Redesigning a nanobody against a Lactococcus DUF4313 protein

The target is a DUF4313 domain-containing protein from Lactococcus: MNKTITFDGNQLVLTKTTYTHDQSLAVAAETQSKELYAVLTVNLDFPVFDNSQFFDINMYKGKELLELLVKEGIVEKTGMELRSGFVNYPMVTWNL

The starting nanobody, numbered sequentially along the chain, is: EVQLVESGGGLVQPGGSLTLSCAASGFPISSGELAWYRQAPGKKRELVAGISRRLRTGYMDSVKGRFTISRDNAKNSVYLQMNSLRAEDTAVYYCAAVEYLFGGPIVRLEYWGQGTLVTVSS

Here is the predicted structure of the unmutated complex.
């Protein structure tokens, strides 16, 4: 069962998949018309376990989206961040 | 059969140090990624530190600057040096590994050890 949220004037369907090169968790958001809104995760070539993956905080309104996902219980913050470029990406556990 | 066997846990006073070791057998750690997790009584298991194949390390905020993860591919082992230990570091510490199998679609295999108890108490 896919999870649906309302964010930034869109009703978004969240879908689990995997990154091809390491089979780690990826999460995408699509509109109701099946258009890709965003890939919510980022692969940083770092070990992830327990349905965890880094959240793309650098995306448009990423901090606001993260706060919504936490409020809805869709993610839980792990308390770890990893720097890539000038961005500190939080690792979250995905309850999907 | 893959096994991860942790050792080095024990009772230590606040401010003390311990080194945890995790010996892997059944796969070469050079082909994988490694992490330490911990679980305190009544709490969910939480990430402590991770290390990639390219030696990139990451730490949870509460241990950063006190704990150091390292790996020794020749000994097929991963370590967690824990310094300046605090009561809140009391937990069972688990070694975890990801192995990647290539040759078609990539297969990702996840392994966990049985844990080693660290108690930090006066």
């Amino acid at each position: 069962m896919n999870k649906t949220i309302t964010f930034d004037g869109n009703q978004l369907v969240l879908t689990k998949t995997t990154y091809t090169h390491d089979q780690s968790l990826a999460v995408a958001a699509e509109t109701q018309s099946k258009e890709l809104y965003a890939v919510l995760t980022v692969n940083l070539d770092f070990p992830v376990f327990d349905n965890s993956q880094f959240f793309d905080i650098n995306m448009y309104k990423g901090k606001e989206l993260l706060e919504l996902l936490v409020k809805e219980g869709i993610v839980e913050k792990t308390g770890m961040e990893l720097r890539s470029g000038f961005v500190n990406y939080p690792m979250v556990t995905w309850n999907l | 059969e893959v096994q991860l066997v942790e050792s080095g846990g024990g009772l230590v006073q606040p401010g003390g140090s311990l080194t945890l070791s995790c010996a892997a057998s059944g796969f070469p750690i050079s082909s994988g990624e490694l992490a330490w997790y911990r679980q305190a009584p009544g709490k969910k298991r939480e990430l402590v530190a991770g290390i990639s194949r390219r030696l990139r390390t990451g730490y949870m905020d509460s241990v950063k600057g006190r704990f150091t993860i390292s790996r020794d591919n020749a000994k097929n082992s991963v370590y967690l040096q824990m310094n300046s230990l605090r009561a809140e570091d009391t937990a069972v510490y688990y070694c975890a590994a990801v192995e990647y199998l290539f040759g078609g679609p990539i297969v990702r295999l996840e392994y966990w050890g049985q844990g080693t108890l660290v108690t930090v108490s006066s």

All structures and binding changes here are computed predictions, and none has been checked by measurement.

Problem: Would R56F and Y59W in CDR2, with R108L in CDR3, be a step backward for this binder?

Solution: Yes, predicted binding worsens sharply, and the mutant has no reliable docked position. Originally, R56 hydrogen-bonds to the backbone of target L44 and R83, R108 to that of target V48, and Y59 grazes target M80. Hydrophobic side chains cannot make those bonds, which may explain the loss.

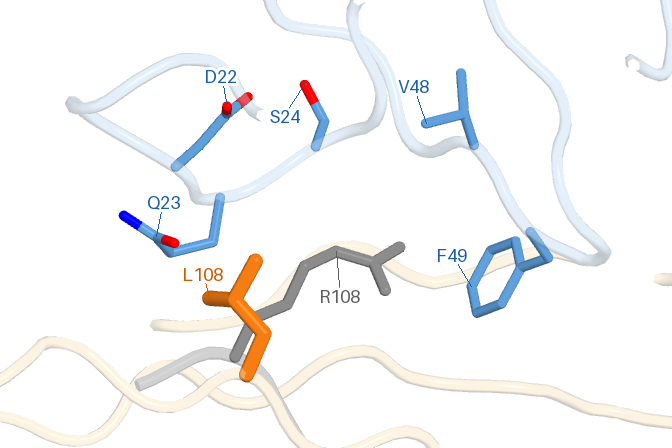
R108L overlaid on the earlier pose near target Q23 and V48, with the old side chain gray, the new one orange and target residues blue. Here and below, any dashes link polar atoms that lie close in one sampled model; the text counts only contacts that most of the models share.

Problem: If we make S52K in CDR2, do we lose affinity?

Solution: Yes, predicted affinity falls steeply, with no convincing complex. S52 lightly touches target D45 and P47. Lysine suits the aspartate's charge but is probably too long for the space.

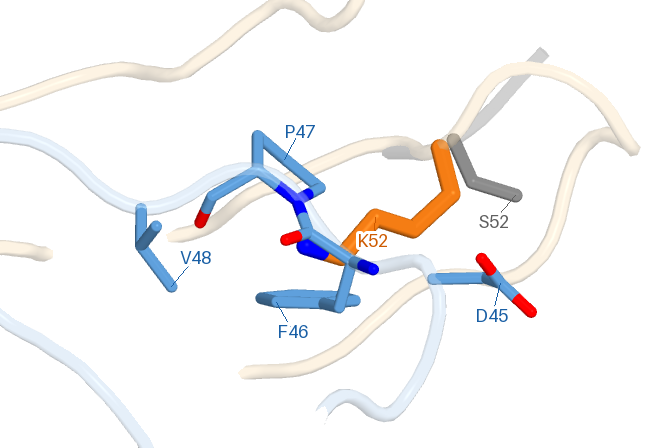
S52K overlaid on the earlier pose, beside target D45, F46 and P47.

Problem: Is combining E33K in CDR1, R56I in CDR2 and V98I in CDR3 likely to strengthen binding?

Solution: Yes, a gain is predicted, and this becomes the working design. Position 33 still rests on target P47, and its reversed charge adds a salt bridge to target D22. I56 gives up arginine's backbone hydrogen bonds but lies against target D45 and L82. The larger I98 reaches target P47 as well as F49, and binder S52 gains a hydrogen bond to target D45. No single replacement can take the credit.

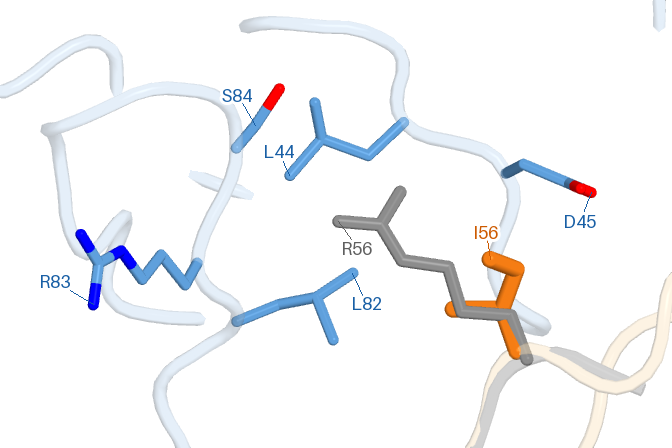
R56I beside target L44, D45, L82 and R83.

Problem: True or false: relative to the working design, G58Y in CDR2 would favor binding.

Solution: False; it is predicted to disfavor binding strongly, and no dependable pose emerges. G58 skims target F46, M80 and L82, where a tyrosine ring may not fit.

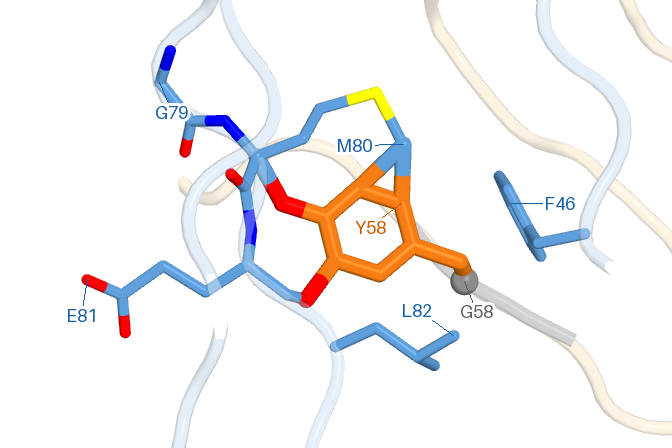
G58Y near target F46, M80 and L82.

Problem: What would you expect G58K and Y59L in CDR2, with I98L in CDR3, to do to binding?

Solution: The prediction is much weaker binding. K58 presses on target F46 and M80 and hydrogen-bonds to the target's E81 backbone, while both leucines keep their predecessors' contacts. But binder S52 and D61 lose their hydrogen bonds to target D45 and G79, and I56 loses its packing on target L82. Added bulk may be nudging the surfaces apart.

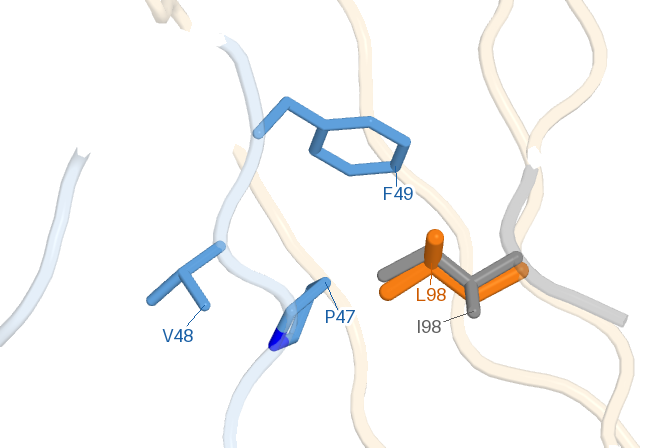
I98L beside target P47 and F49.

Problem: Would A35I, R54K and Y100N, one in each CDR, be a step backward?

Solution: Yes, modelled binding worsens. Position 35 stays against target F49, position 54 loses its faint contact with target D45, and N100 stays on target D22, adding a hydrogen bond to its backbone. Target D45 gains a salt bridge with binder R53 but loses binder S52, possibly a poor exchange.

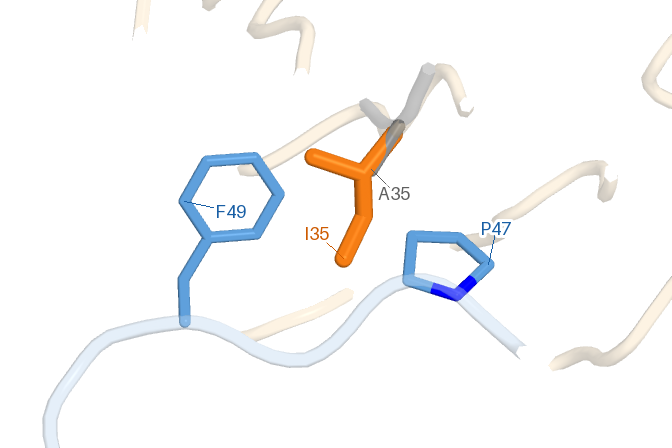
A35I beside target P47 and F49.

Problem: If we make A97T, I98Y and Y100N in CDR3, do we lose affinity?

Solution: Yes, computed affinity falls. Position 97 still grazes target F49, and position 100 stays against target D22. Y98 keeps target F49 but trades the nonpolar P47 for the charged D22. That may outweigh the contacts gained by binder I106 and R108, though the replacements cannot be separated.

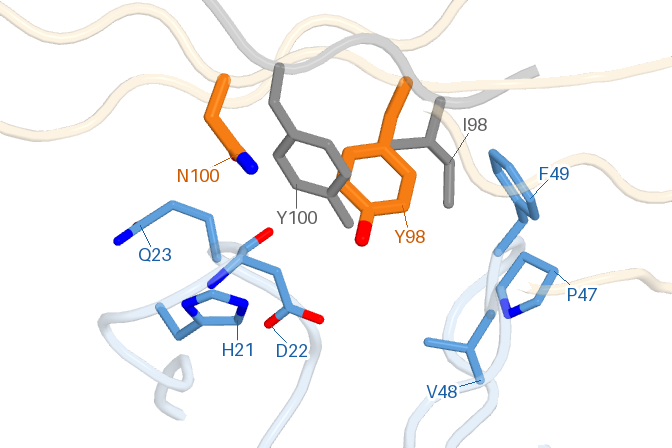
I98Y and Y100N near target D22, P47 and F49.

Problem: Is Y100I in CDR3 likely to strengthen binding?

Solution: Yes, binding is predicted to improve, and Y100I joins the working design. Isoleucine rests against target D22, as tyrosine does. Binder A35 eases off target F49, and binder E110 no longer sits close to the like-charged target D50. Less repulsion may help, but both Y100N mutants share that relief, so the contacts do not fully explain the gain.

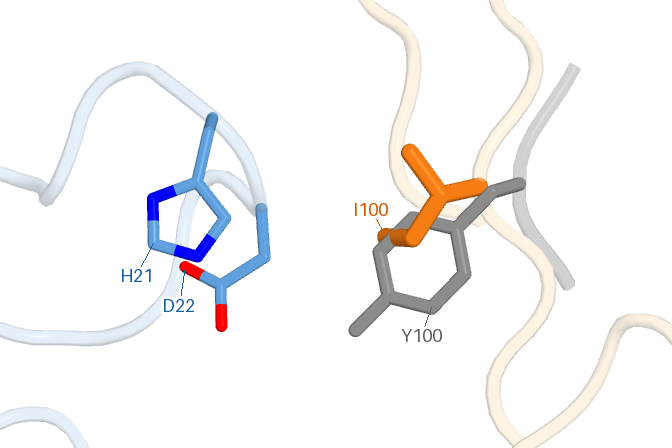
Y100I beside target H21 and D22.

Problem: True or false: I106T in CDR3 would favor binding.

Solution: False; predicted binding is essentially unaffected, so I106 stays. The smaller, polar threonine lies against target Q23 instead of T20 and H21, apparently an even trade.

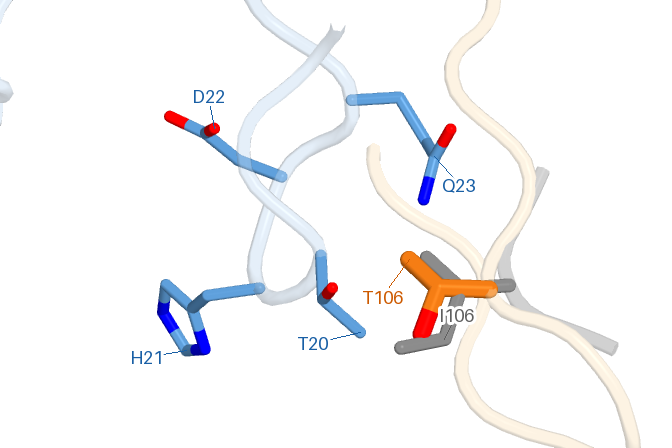
I106T near target T20, H21 and Q23.

Problem: What should I56T in CDR2, with P105I and V107T in CDR3, do to binding, if anything?

Solution: Next to nothing is predicted, and none is kept. Position 56 now only brushes the target, with either side chain, and positions 105 and 107 make no lasting contact. Binder S52 loses its hydrogen bond to target D45 at no evident cost.

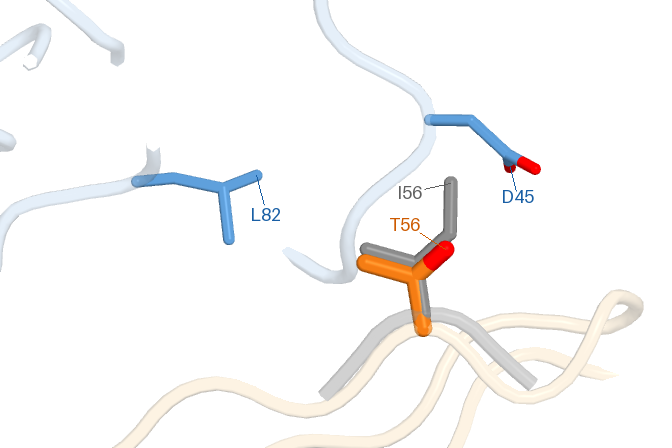
I56T near target D45 and L82.

Problem: Would I29V in CDR1 be a step backward?

Solution: No, the prediction is more like standing still, and I29 stays. Neither side chain steadily contacts the target. Target D45 swaps its hydrogen bond with binder S52 for a salt bridge with binder K33.

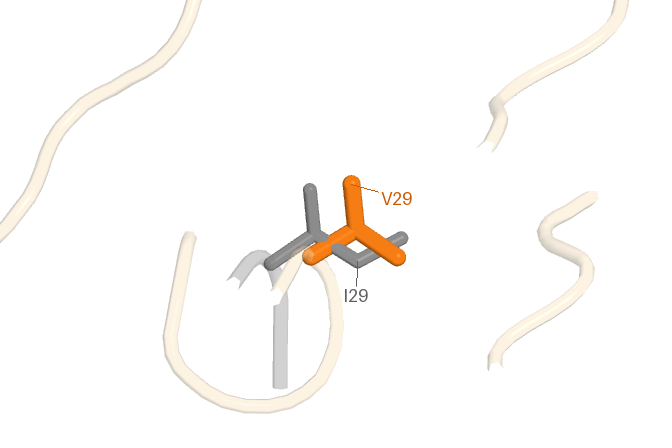
I29V, with no target residue close enough to draw.

Problem: If we make F102H in CDR3, do we lose affinity?

Solution: No, expected affinity holds about level, and the working design is unchanged. Either ring only grazes target H21, so probably contributes little.

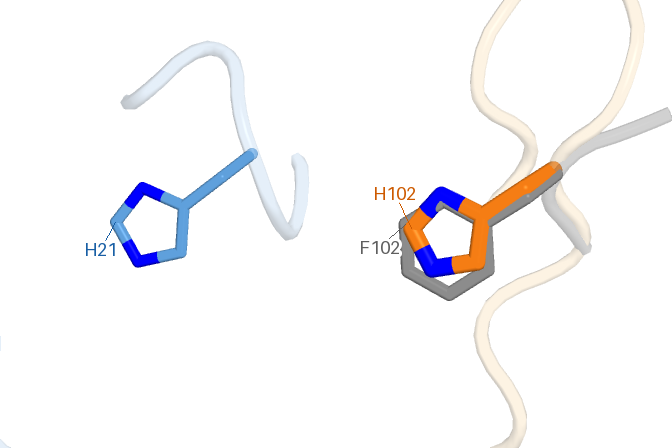
F102H near target H21.

Problem: Is A35Y in CDR1 likely to strengthen binding?

Solution: No, it is predicted to weaken binding greatly, leaving no trustworthy pose. Alanine's methyl group already brushes target P47 and F49, so a tyrosine there probably crowds the interface.

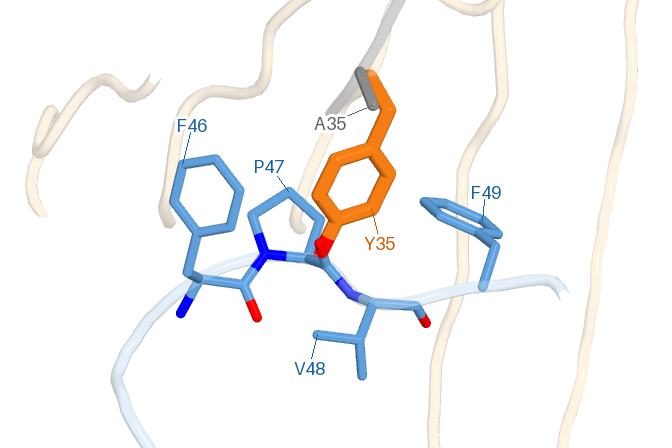
A35Y overlaid on the earlier pose, beside target P47 and F49.

Problem: True or false: A35S, I51L and I98M, one in each CDR, would favor binding.

Solution: False; the modelled binding is weaker. Positions 35 and 51 keep their light contacts around target P47, and binder K33 gains a salt bridge to target D45. The flexible M98 holds target F49 but loses P47, a plausible cause that this mutant does not isolate.

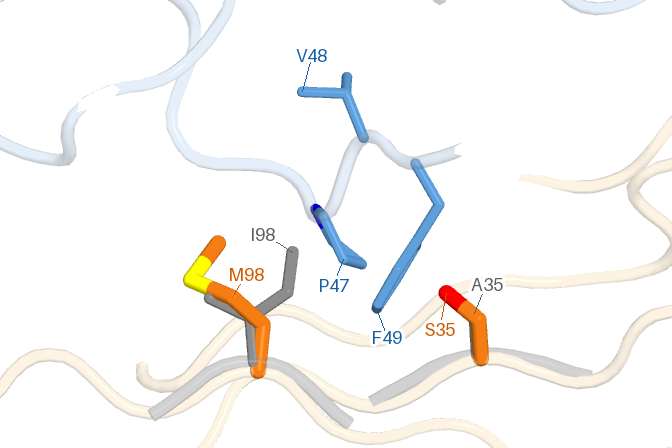
I98M and A35S beside target P47 and F49.

Problem: What would you expect S52V in CDR2 to do to binding?

Solution: Weaken it, by prediction. Valine has no hydroxyl to offer target D45 and leans on target F46 instead, while binder K33 picks up D45. Other mutants lose that hydrogen bond harmlessly, so valine's branched bulk may be part of the cost.

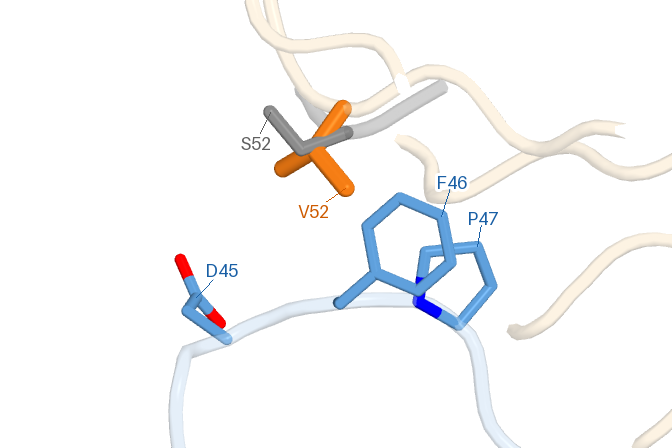
S52V beside target D45, F46 and P47.

Problem: Would V107T alone be a step backward?

Solution: No, computed binding stands still, and V107 stays. This CDR3 position has no stable target contact before or after, so the added hydroxyl presumably matters little.

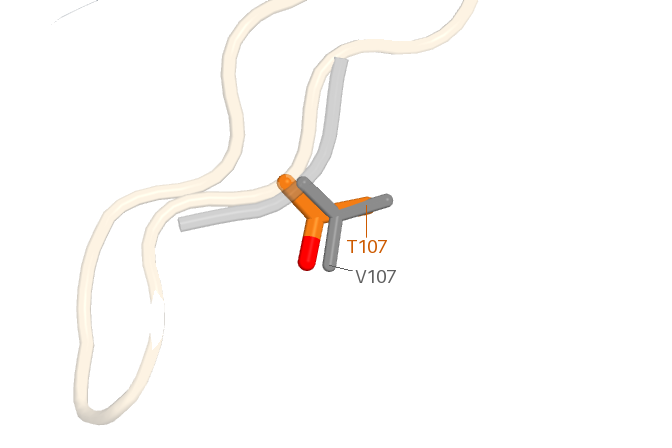
V107T, with no target residue close enough to draw.

Problem: If we make G50K, S52E and G58L in CDR2, do we lose affinity?

Solution: Yes, predicted affinity drops heavily, and the mutant cannot be placed with confidence. Both glycines lie close to target F46, and S52 hydrogen-bonds to target D45. Three larger side chains probably crowd this loop, and glutamate may also repel the aspartate.

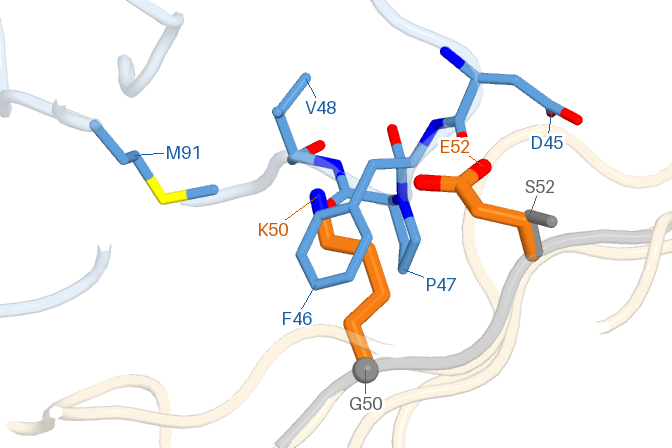
S52E and G50K overlaid on the earlier pose, near target D45, F46 and P47.

The best design carries E33K, R56I, V98I and Y100I, and is predicted to bind far better than the start, with a confidently modelled interface: EVQLVESGGGLVQPGGSLTLSCAASGFPISSGKLAWYRQAPGKKRELVAGISRRLITGYMDSVKGRFTISRDNAKNSVYLQMNSLRAEDTAVYYCAAIEILFGGPIVRLEYWGQGTLVTVSS

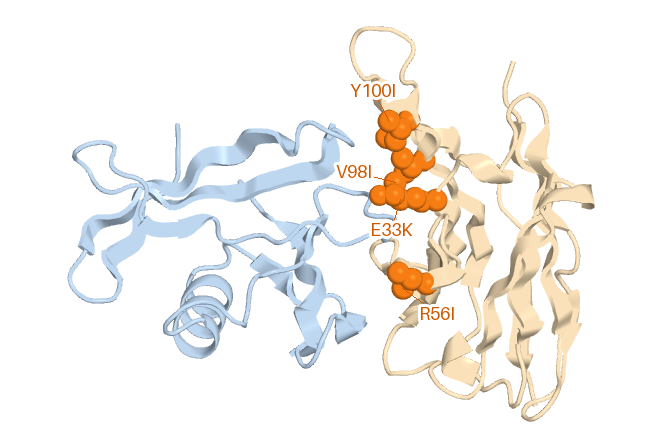
The final complex, with the target pale blue, the binder pale orange and side chains that differ from the start as orange spheres.

The predictions favor a binder that wraps the target's P47 and F49 in largely hydrophobic contacts. Binder Y37, A96, I98, E110 and W112 surround F49, with I98 also covering P47. Isoleucine is preferred to tyrosine at position 100, the one gain traced to a single replacement. Further out, the binder's nonpolar L47 covers target M80 and M91.

Around that core, the favored design meets acids with positive side chains: binder K33, K44 and R45 pair with target D22, E76 and D50. The small, polar S52 hydrogen-bonds to target D45, while binder R108 and the backbone of D61 bond to the target's backbone. The framework contacts are never varied, so their importance is inferred from the structure alone.

The predictions favor keeping binder positions 35, 52 and 58 small, and possibly 50 too, while 29, 102, 106 and 107 tolerate the replacements tried. Above all, they argue against adding bulk at those small positions facing the target's D45 to F49 loop, even when the charge looks complementary.